# Design review: a helical minibinder against a Capnocytophaga cupin

The starting design was an 83-residue helical minibinder that lay with its second helix across the target, a cupin from Capnocytophaga.

Target sequence: MMTASMLKDVTYKDDKPNVEVILETEFTKEVRIAFKEGQIMKRHKAPRAIVVQVLEGKINFEVGETIYQLNKGDFITLKATIVHELKALENSVVRLSLSKYETQEIEKSKK

Starting design: DRERERELRRIIRELERAYRRFKRLIRRGRGTRIVRRALRRIQDILFDAQLLKANGGDDPEYDKLDRAIDDVEEMIDFYDENN

Structure prediction before any mutation:
């Protein structure tokens, strides 16, 4: 049994978001991203589907030409390879969750 | 700066190693389960690489990381299209 906290002992960096793996198991990788107001995680994509949750603060989450404003408690989910960018509108703590299982394997096994 | 450079070199090395193993498994006709396990390992490393790029990725020192990421992404796309 393992326990971890996204909100305990949060540290920020001055020059860039602070990215830390908080919990990793055989089925999930849970990442905390701590932003000072104005900091940006530049455009990128993930190799598998992700869930992004704002735990504190406010984030502009950009996909294509659309900006989704996410407040404390809000989620957004993305399929693999969708390019996105995050900008913190205030000091924020974000949970990024990556599944270690392939959606494609699940879909094939349902045949 | 020195820690960043070390982390960058480590991730590039891990991507290259995993890429070579995946190619070897494909070339030898290994079973789908073994190939998929290798693919999951590559994707775990690729995730870390993409976060590192997003957190700093416009500097010229990331050019080698970008190339490694592109190579791996092309290989994954090719494999998915043919399997």
């Amino acid at each position: 049994m393992m326990t971890a906290s996204m909100l305990k002992d949060v540290t920020y960096k001055d020059d860039k978001p602070n990215v830390e793996v908080i919990l990793e198991t055989e089925f999930t990788k849970e990442v905390r991203i701590a932003f000072k107001e104005g900091q940006i995680m530049k455009r990128h994509k993930a190799p598998r589907a992700i869930v992004v949750q704002v735990l504190e603060g406010k984030i502009n989450f950009e996909v294509g030409e659309t900006i989704y404003q996410l407040n404390k408690g809000d989620f957004i989910t993305l399929k693999a390879t969708i390019v996105h960018e995050l900008k913190a509108l205030e000091n924020s703590v974000v949970r990024l969750s990556l599944s270690k299982y392939e959606t494609q394997e699940i879909e094939k096994s349902k045949k | 700066d020195r820690e960043r450079e070390r982390e960058l070199r480590r991730i590039i090395r891990e991507l290259e190693r995993a890429y070579r193993r995946f190619k070897r498994l494909i070339r030898r006709g290994r079973g789908t389960r073994i190939v998929r396990r290798a693919l999951r390992r590559i994707q775990d490393i690729l995730f870390d690489a993409q976060l590192l790029k997003a957190n700093g990725g416009d500097d010229p020192e990331y050019d080698k990381l970008d190339r490694a990421i592109d190579d791996v992404e092309e290989m994954i796309d090719f494999y998915d299209e043919n399997n």

At the centre, binder Phe47 rested against target Lys29, Val31, Pro47, Leu96 and Leu98, flanked by binder Leu46 and Leu51. Around this largely nonpolar patch, binder Asp48, Asp58 and Glu73 formed salt bridges with target Lys29, Lys42 and Lys45, respectively, while binder Arg36 and Arg40 paired with target Glu105.

All structures and binding effects here were computed rather than measured, with each outcome reflecting how a predicted interface was judged. Each round was compared with the working design, the best one up to that point.

## Round 1: p.Asp44Ile/p.Asp80Glu

The predicted effect was negative. Binder Asp44 had grazed target Lys29 and Lys100, whereas binder Asp80 had no lasting contact. The variant could not be placed reliably, so its contacts were unknown, but removing an acid near lysines may have cost electrostatic attraction.

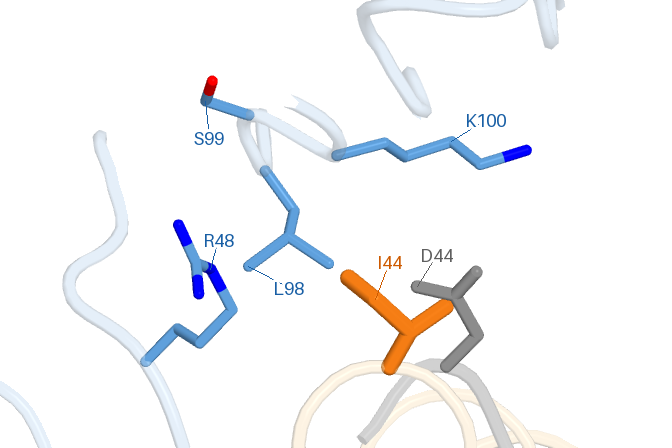
Binder p.Asp44Ile with target Arg48, Leu98 and Lys100; close-ups show the old side chain in gray, the new one in orange and target residues in blue. Each close-up shows one of several predicted models, with close polar atoms joined by dashes; the text counts only contacts that most of the models share.

## Round 2: p.Asp48Leu/p.Asp58Asn

This variant was predicted to bind far worse, and its position on the target was uncertain. Neutral side chains could not keep the salt bridges from binder Asp48 to target Lys29 and from binder Asp58 to target Lys42. Either loss may have mattered.

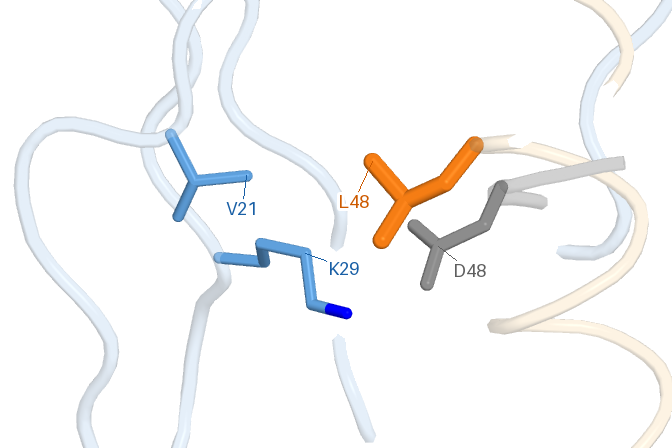
Binder p.Asp48Leu with target Val21 and Lys29.

## Round 3: p.Phe47Ile/p.Asp48Trp/p.Asp58Trp

The predicted effect was strongly negative. The same acids gave way to bulky tryptophans, while the binder's central ring became a shorter, branched side chain. No dependable arrangement emerged, plausibly because charge pairing and nonpolar packing were disturbed together.

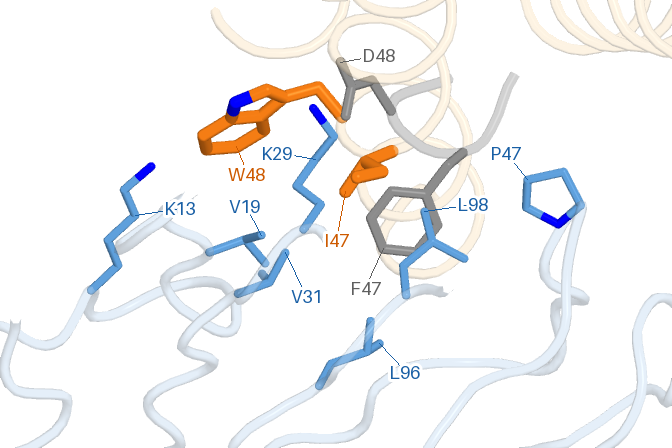
Binder p.Phe47Ile/p.Asp48Trp with target Lys29, Val31, Pro47, Leu96 and Leu98.

## Round 4: p.Gln50Trp/p.Asn55Tyr

Predicted binding was worse. Binder Gln50 had leaned on target Lys45, and binder Asn55 had touched target Lys16 and Met41 while hydrogen bonding to the backbone of target Pro17. The new contacts were unresolved, though large rings may have suited these partly polar sites poorly.

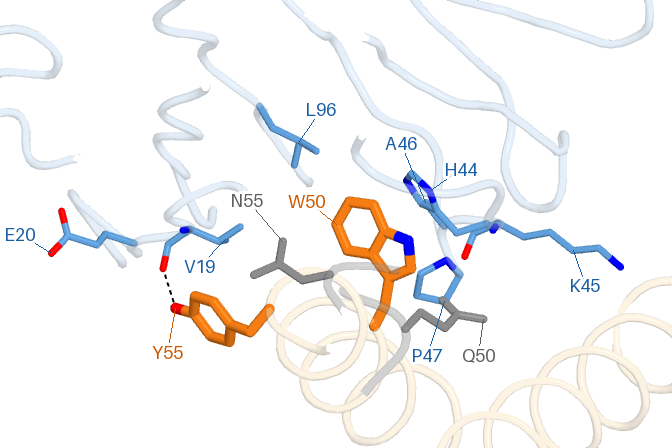
Binder p.Gln50Trp/p.Asn55Tyr with target Val19, His44, Lys45 and Pro47.

## Round 5: p.Asp44Tyr/p.Leu51Gly/p.Asn55Gln

These substitutions had a large negative predicted effect, leaving the starting design in place. Glycine removed the side chain with which binder Leu51 had met target Leu96, and may have loosened the helix. The lost acid at binder position 44 and the longer amide at 55 could also have contributed, but the modelled complex was too uncertain to tell.

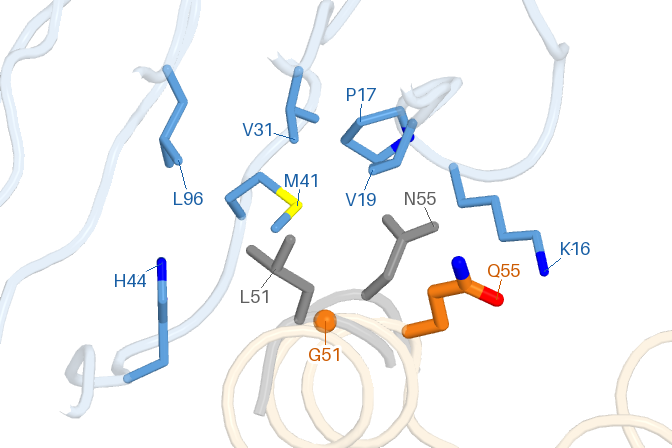
Binder p.Leu51Gly/p.Asn55Gln, overlaid on the earlier design's pose, with target Lys16, Pro17, Met41 and Leu96.

## Round 6: p.Gln43Glu/p.Gln50Glu/p.Ala54Gly

The predicted effect was positive, and this variant became the working design. Binder Glu43 stayed against target Pro47 and Arg48, turning a hydrogen bond with the arginine into a salt bridge, although it lay near the like-charged target Glu102. Binder Glu50 added a salt bridge and a backbone hydrogen bond to its contact with target Lys45, which also exchanged binder Glu73 for Glu16 as a partner.

Binder Gly54 kept the backbone hydrogen bond to target Lys42 but lost alanine's contact with target His44. Better charge matching was a plausible explanation, though no substitution was tested alone.

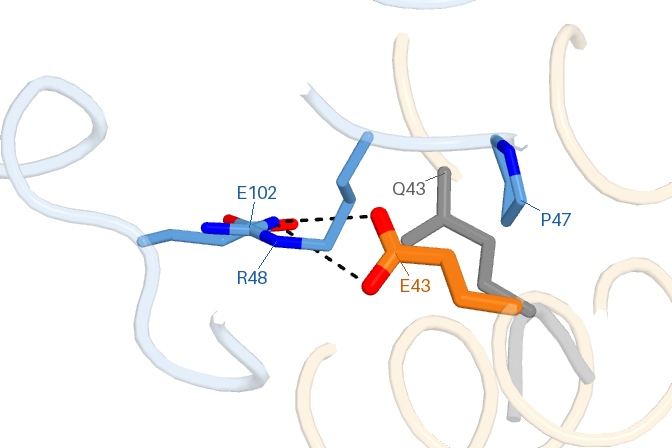
Binder p.Gln43Glu with target Pro47, Arg48 and Glu102.

## Round 7: p.Arg40Tyr/p.Asn55Asp

This variant was predicted to bind better, and both substitutions were carried forward. Binder Arg40 had by then only brushed target Lys100, and the tyrosine found no consistent partner. Binder Asp55 gave up asparagine's contacts with target Pro17 and Met41, stayed against target Val19 and gained a salt bridge to target Lys16.

Binder Asp58 also paired with that lysine, and binder Leu51 reached target Val31. Both substitutions made the binder more negative, which may have suited this lysine-rich surface.

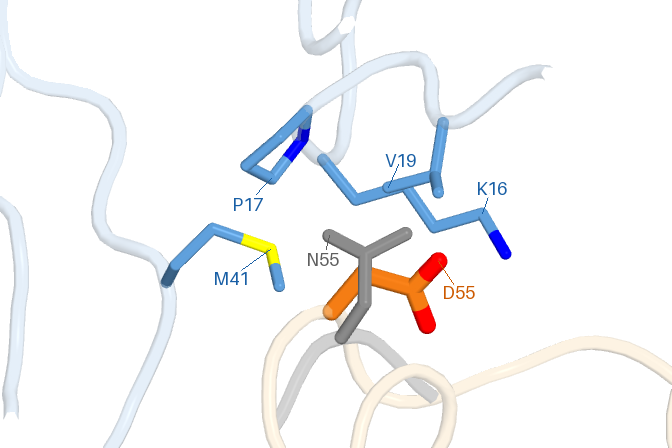
Binder p.Asn55Asp with target Lys16, Pro17, Val19 and Met41.

## Round 8: p.Glu5Gln/p.Glu50Lys/p.Glu61Val

Much worse binding was predicted. Binder Glu5 and Glu61 had formed salt bridges with target Lys42 and Lys16, respectively, and binder Glu50 had held target Lys45. Removing these acids and putting a lysine opposite a lysine probably spoiled the charge match, although no trustworthy placement was available to confirm it.

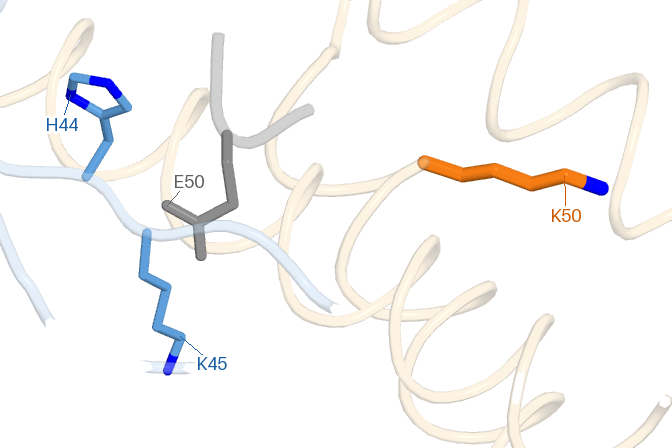
Binder p.Glu50Lys, overlaid on the earlier design's pose, with target His44 and Lys45.

## Round 9: p.Glu16Asp/p.Glu50Gln/p.Gly54Val

The predicted effect was sharply negative, with the binding geometry left unclear. Binder Glu16 and Glu50 had both engaged target Lys45; one was now shortened and the other neutralized. Valine may also have crowded the spot where binder Gly54 had bonded to the backbone of target Lys42.

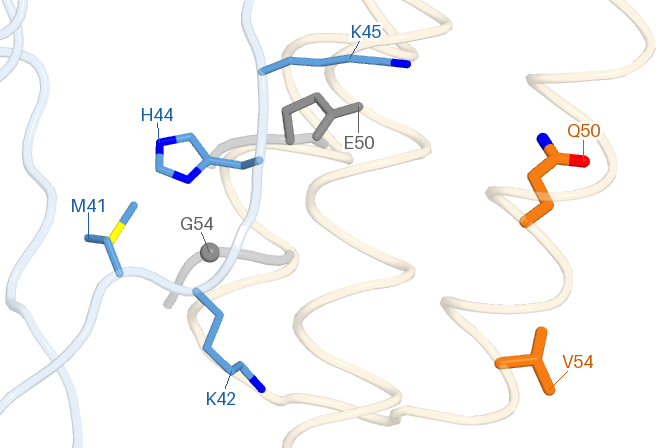
Binder p.Glu50Gln/p.Gly54Val, overlaid on the earlier design's pose, with target Met41, Lys42, His44 and Lys45.

## Round 10: p.Leu39Arg/p.Glu43Met/p.Phe47Leu

This combination was predicted to bind far worse and had no well-defined seat on the target. Binder Leu39 had made no regular contact, so the other changes seemed likelier causes. Methionine could not replace the salt bridge from binder Glu43 to target Arg48, and leucine offered the central patch less surface than phenylalanine.

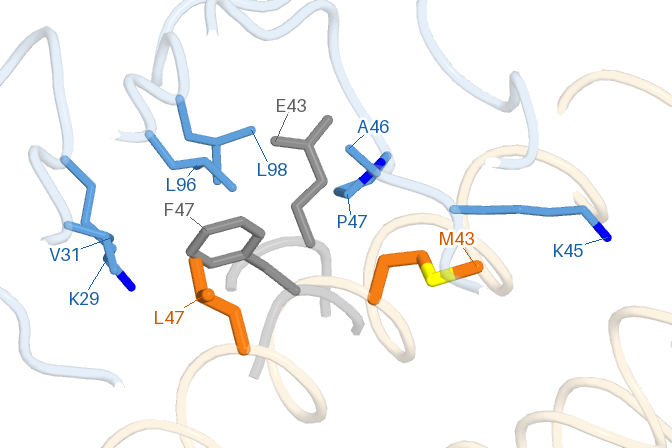
Binder p.Glu43Met/p.Phe47Leu with target Lys29, Val31, Pro47, Leu96 and Leu98.

## Round 11: p.Leu39Val/p.Phe47Tyr/p.Lys53Glu

A large negative effect was predicted. Binder Leu39 had lacked a stable partner, and binder Lys53 had only skimmed target Lys42 and Arg43. A hydroxyl on the central ring may have been costly to bury, but the new contacts could not be established. Added negative charge did not rescue this combination.

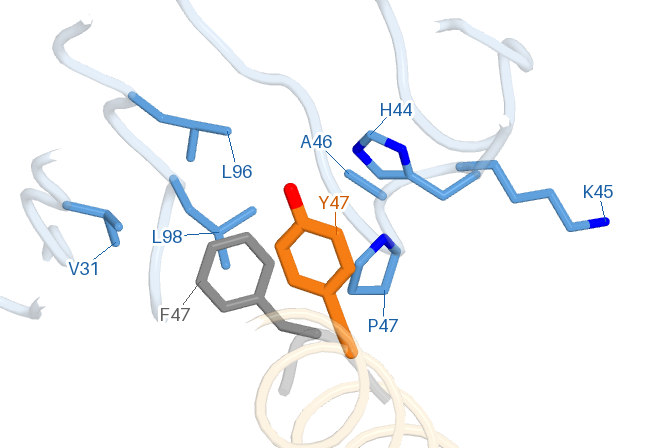
Binder p.Phe47Tyr with target Val31, Ala46, Pro47, Leu96 and Leu98.

## Round 12: p.Glu7Arg/p.Arg36Tyr/p.Leu52Ile

Predicted binding was better, making this the working design. None of the replaced residues had been in sustained contact with the target in the preceding design. Afterwards, binder Tyr36 lightly touched target Ile106, while binder Arg7 and Ile52 remained unengaged. The contacts did not explain the gain.

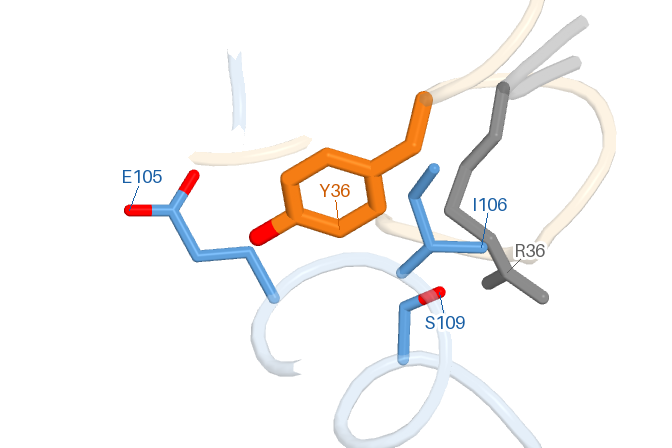
Binder p.Arg36Tyr with target Glu105, Ile106 and Ser109.

## Round 13: p.Tyr36Val/p.Glu43Lys/p.Glu61Trp

The predicted effect was strongly negative, and the binder could not be positioned with confidence. Binder Glu43 had paired with target Arg48, and binder Glu61 with target Lys16. Reversing one charge and removing the other probably mattered more than altering binder Tyr36's faint contact with target Ile106.

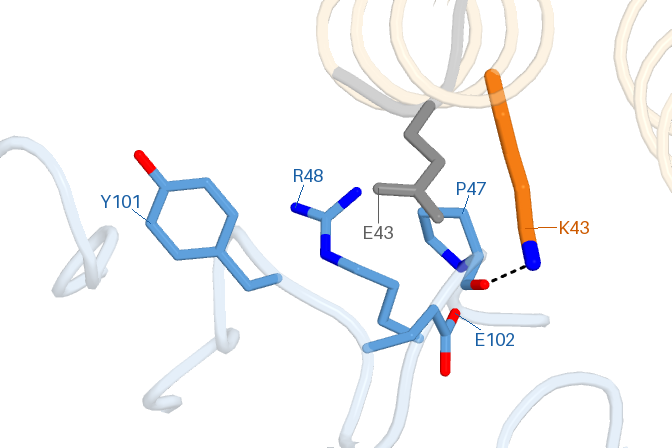
Binder p.Glu43Lys with target Pro47, Arg48, Tyr101 and Glu102.

## Round 14: p.Glu16Ala/p.Gly31Arg/p.Phe47Ile

This variant was predicted to bind worse. Binder Ile47 retained target Pro47 and Leu98 but lost the ring's contacts with target Lys29, Val31, Ala46 and Leu96. Binder Ala16 could not keep the salt bridge to target Lys45, and binder position 31 stayed out of contact. Binder Tyr19 reached target Pro47, while binder Leu51 left target Val31. Thinner central packing and the missing charge pair were both plausible causes.

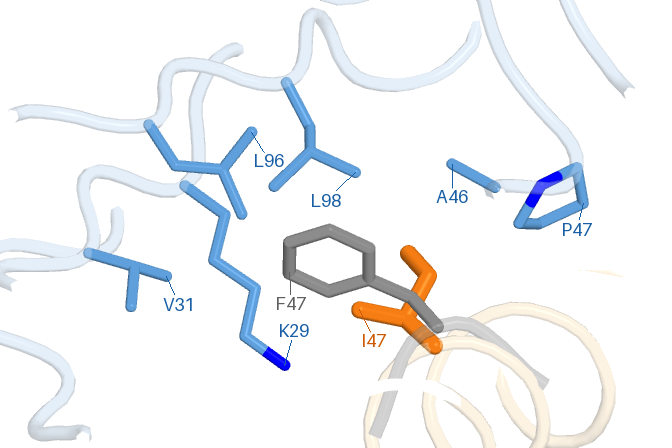
Binder p.Phe47Ile with target Lys29, Val31, Ala46, Pro47, Leu96 and Leu98.

## Round 15: p.Leu46Ile/p.Phe47Tyr

The pair had a negative predicted effect. Binder Ile46 met target Pro47 as leucine had. Binder Tyr47 remained against target Ala46, Pro47, Leu96 and Leu98 but lost target Lys29 and Val31. This suggested that the hydroxyl fitted the patch poorly, although a cost from the isoleucine could not be excluded.

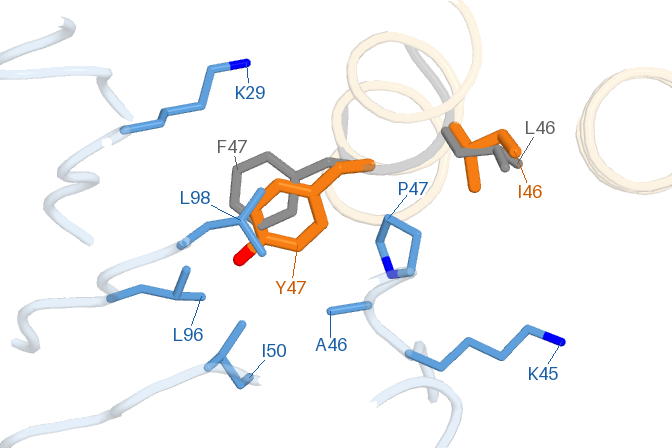
Binder p.Leu46Ile/p.Phe47Tyr with target Lys29, Ala46, Pro47, Leu96 and Leu98.

## Round 16: p.Tyr40Arg/p.Gly54Ala

With these starting residues restored, the design was predicted to bind far worse. Binder Tyr40 had come to rest against target Tyr101, whereas arginine made only glancing contacts with it and with the positively charged target Arg48 and Lys100.

Binder Ala54 kept the backbone bond to target Lys42 and added contacts with target Met41 and His44, and binder Asp55 settled against target Lys16. However, binder Leu51 and Asp55 both lost target Val19, and the leucine also lost target Val31. The added methyl may have nudged the helix off those valines, but its effect could not be separated from the arginine's.

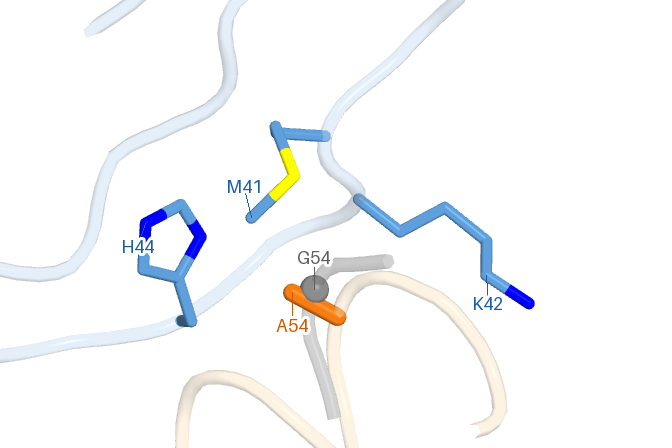
Binder p.Gly54Ala with target Met41, Lys42 and His44.

## Round 17: p.Asp44Ile/p.Asp48Tyr

The predicted effect was large and negative, and no reliable complex emerged. Binder Asp44 and Asp48 had both formed salt bridges with target Lys29. Losing them apparently outweighed any relief of the repulsion between binder Asp44 and target Glu24.

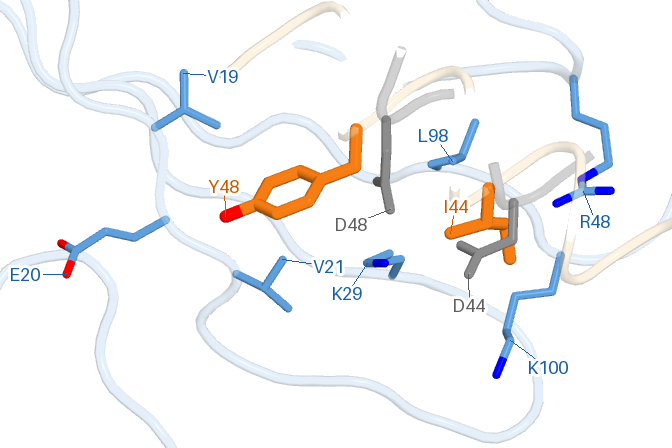
Binder p.Asp44Ile/p.Asp48Tyr with target Val21, Lys29, Arg48, Leu98 and Lys100.

## The final design

The best design overall came from round 12 and carried the substitutions of rounds 6, 7 and 12. It was predicted to bind far better than the starting design, with a confidently modelled interface.

Final design: DRERERRLRRIIRELERAYRRFKRLIRRGRGTRIVYRALYRIEDILFDAELIKGDGGDDPEYDKLDRAIDDVEEMIDFYDENN

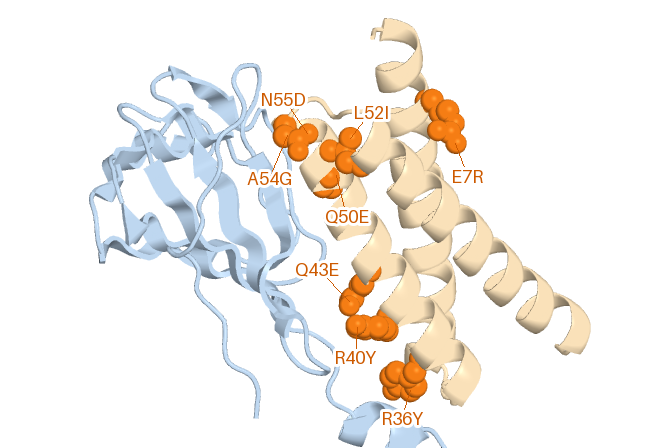
The whole final complex, with the target in pale blue, the binder in pale orange and side chains that differ from the start as orange spheres.

## What this target wants from a binder

The predictions favored a helix with a nonpolar centre and an acidic border, although every round combined substitutions, so individual preferences remained inferences. Binder Phe47 covered the patch around target Val31, Pro47, Leu96 and Leu98, supported by binder Leu46 and Leu51. Every variant with isoleucine, leucine or tyrosine in place of that phenylalanine was predicted to bind worse.

Around the centre, the predictions favored acids facing the target's basic residues. Binder Glu43 met target Arg48, binder Asp44 and Asp48 met target Lys29, and binder Glu16 and Glu50 met target Lys45. Binder Asp55, Asp58 and Glu61 gathered around target Lys16. The favored combination also included binder Gly54, close to the backbone of target Lys42, and binder Tyr40 against target Tyr101.

The changes to avoid, by these predictions, were neutralizing or reversing the interface acids, replacing the central phenylalanine, stripping the side chain from binder Leu51 and adding bulk at binder position 54.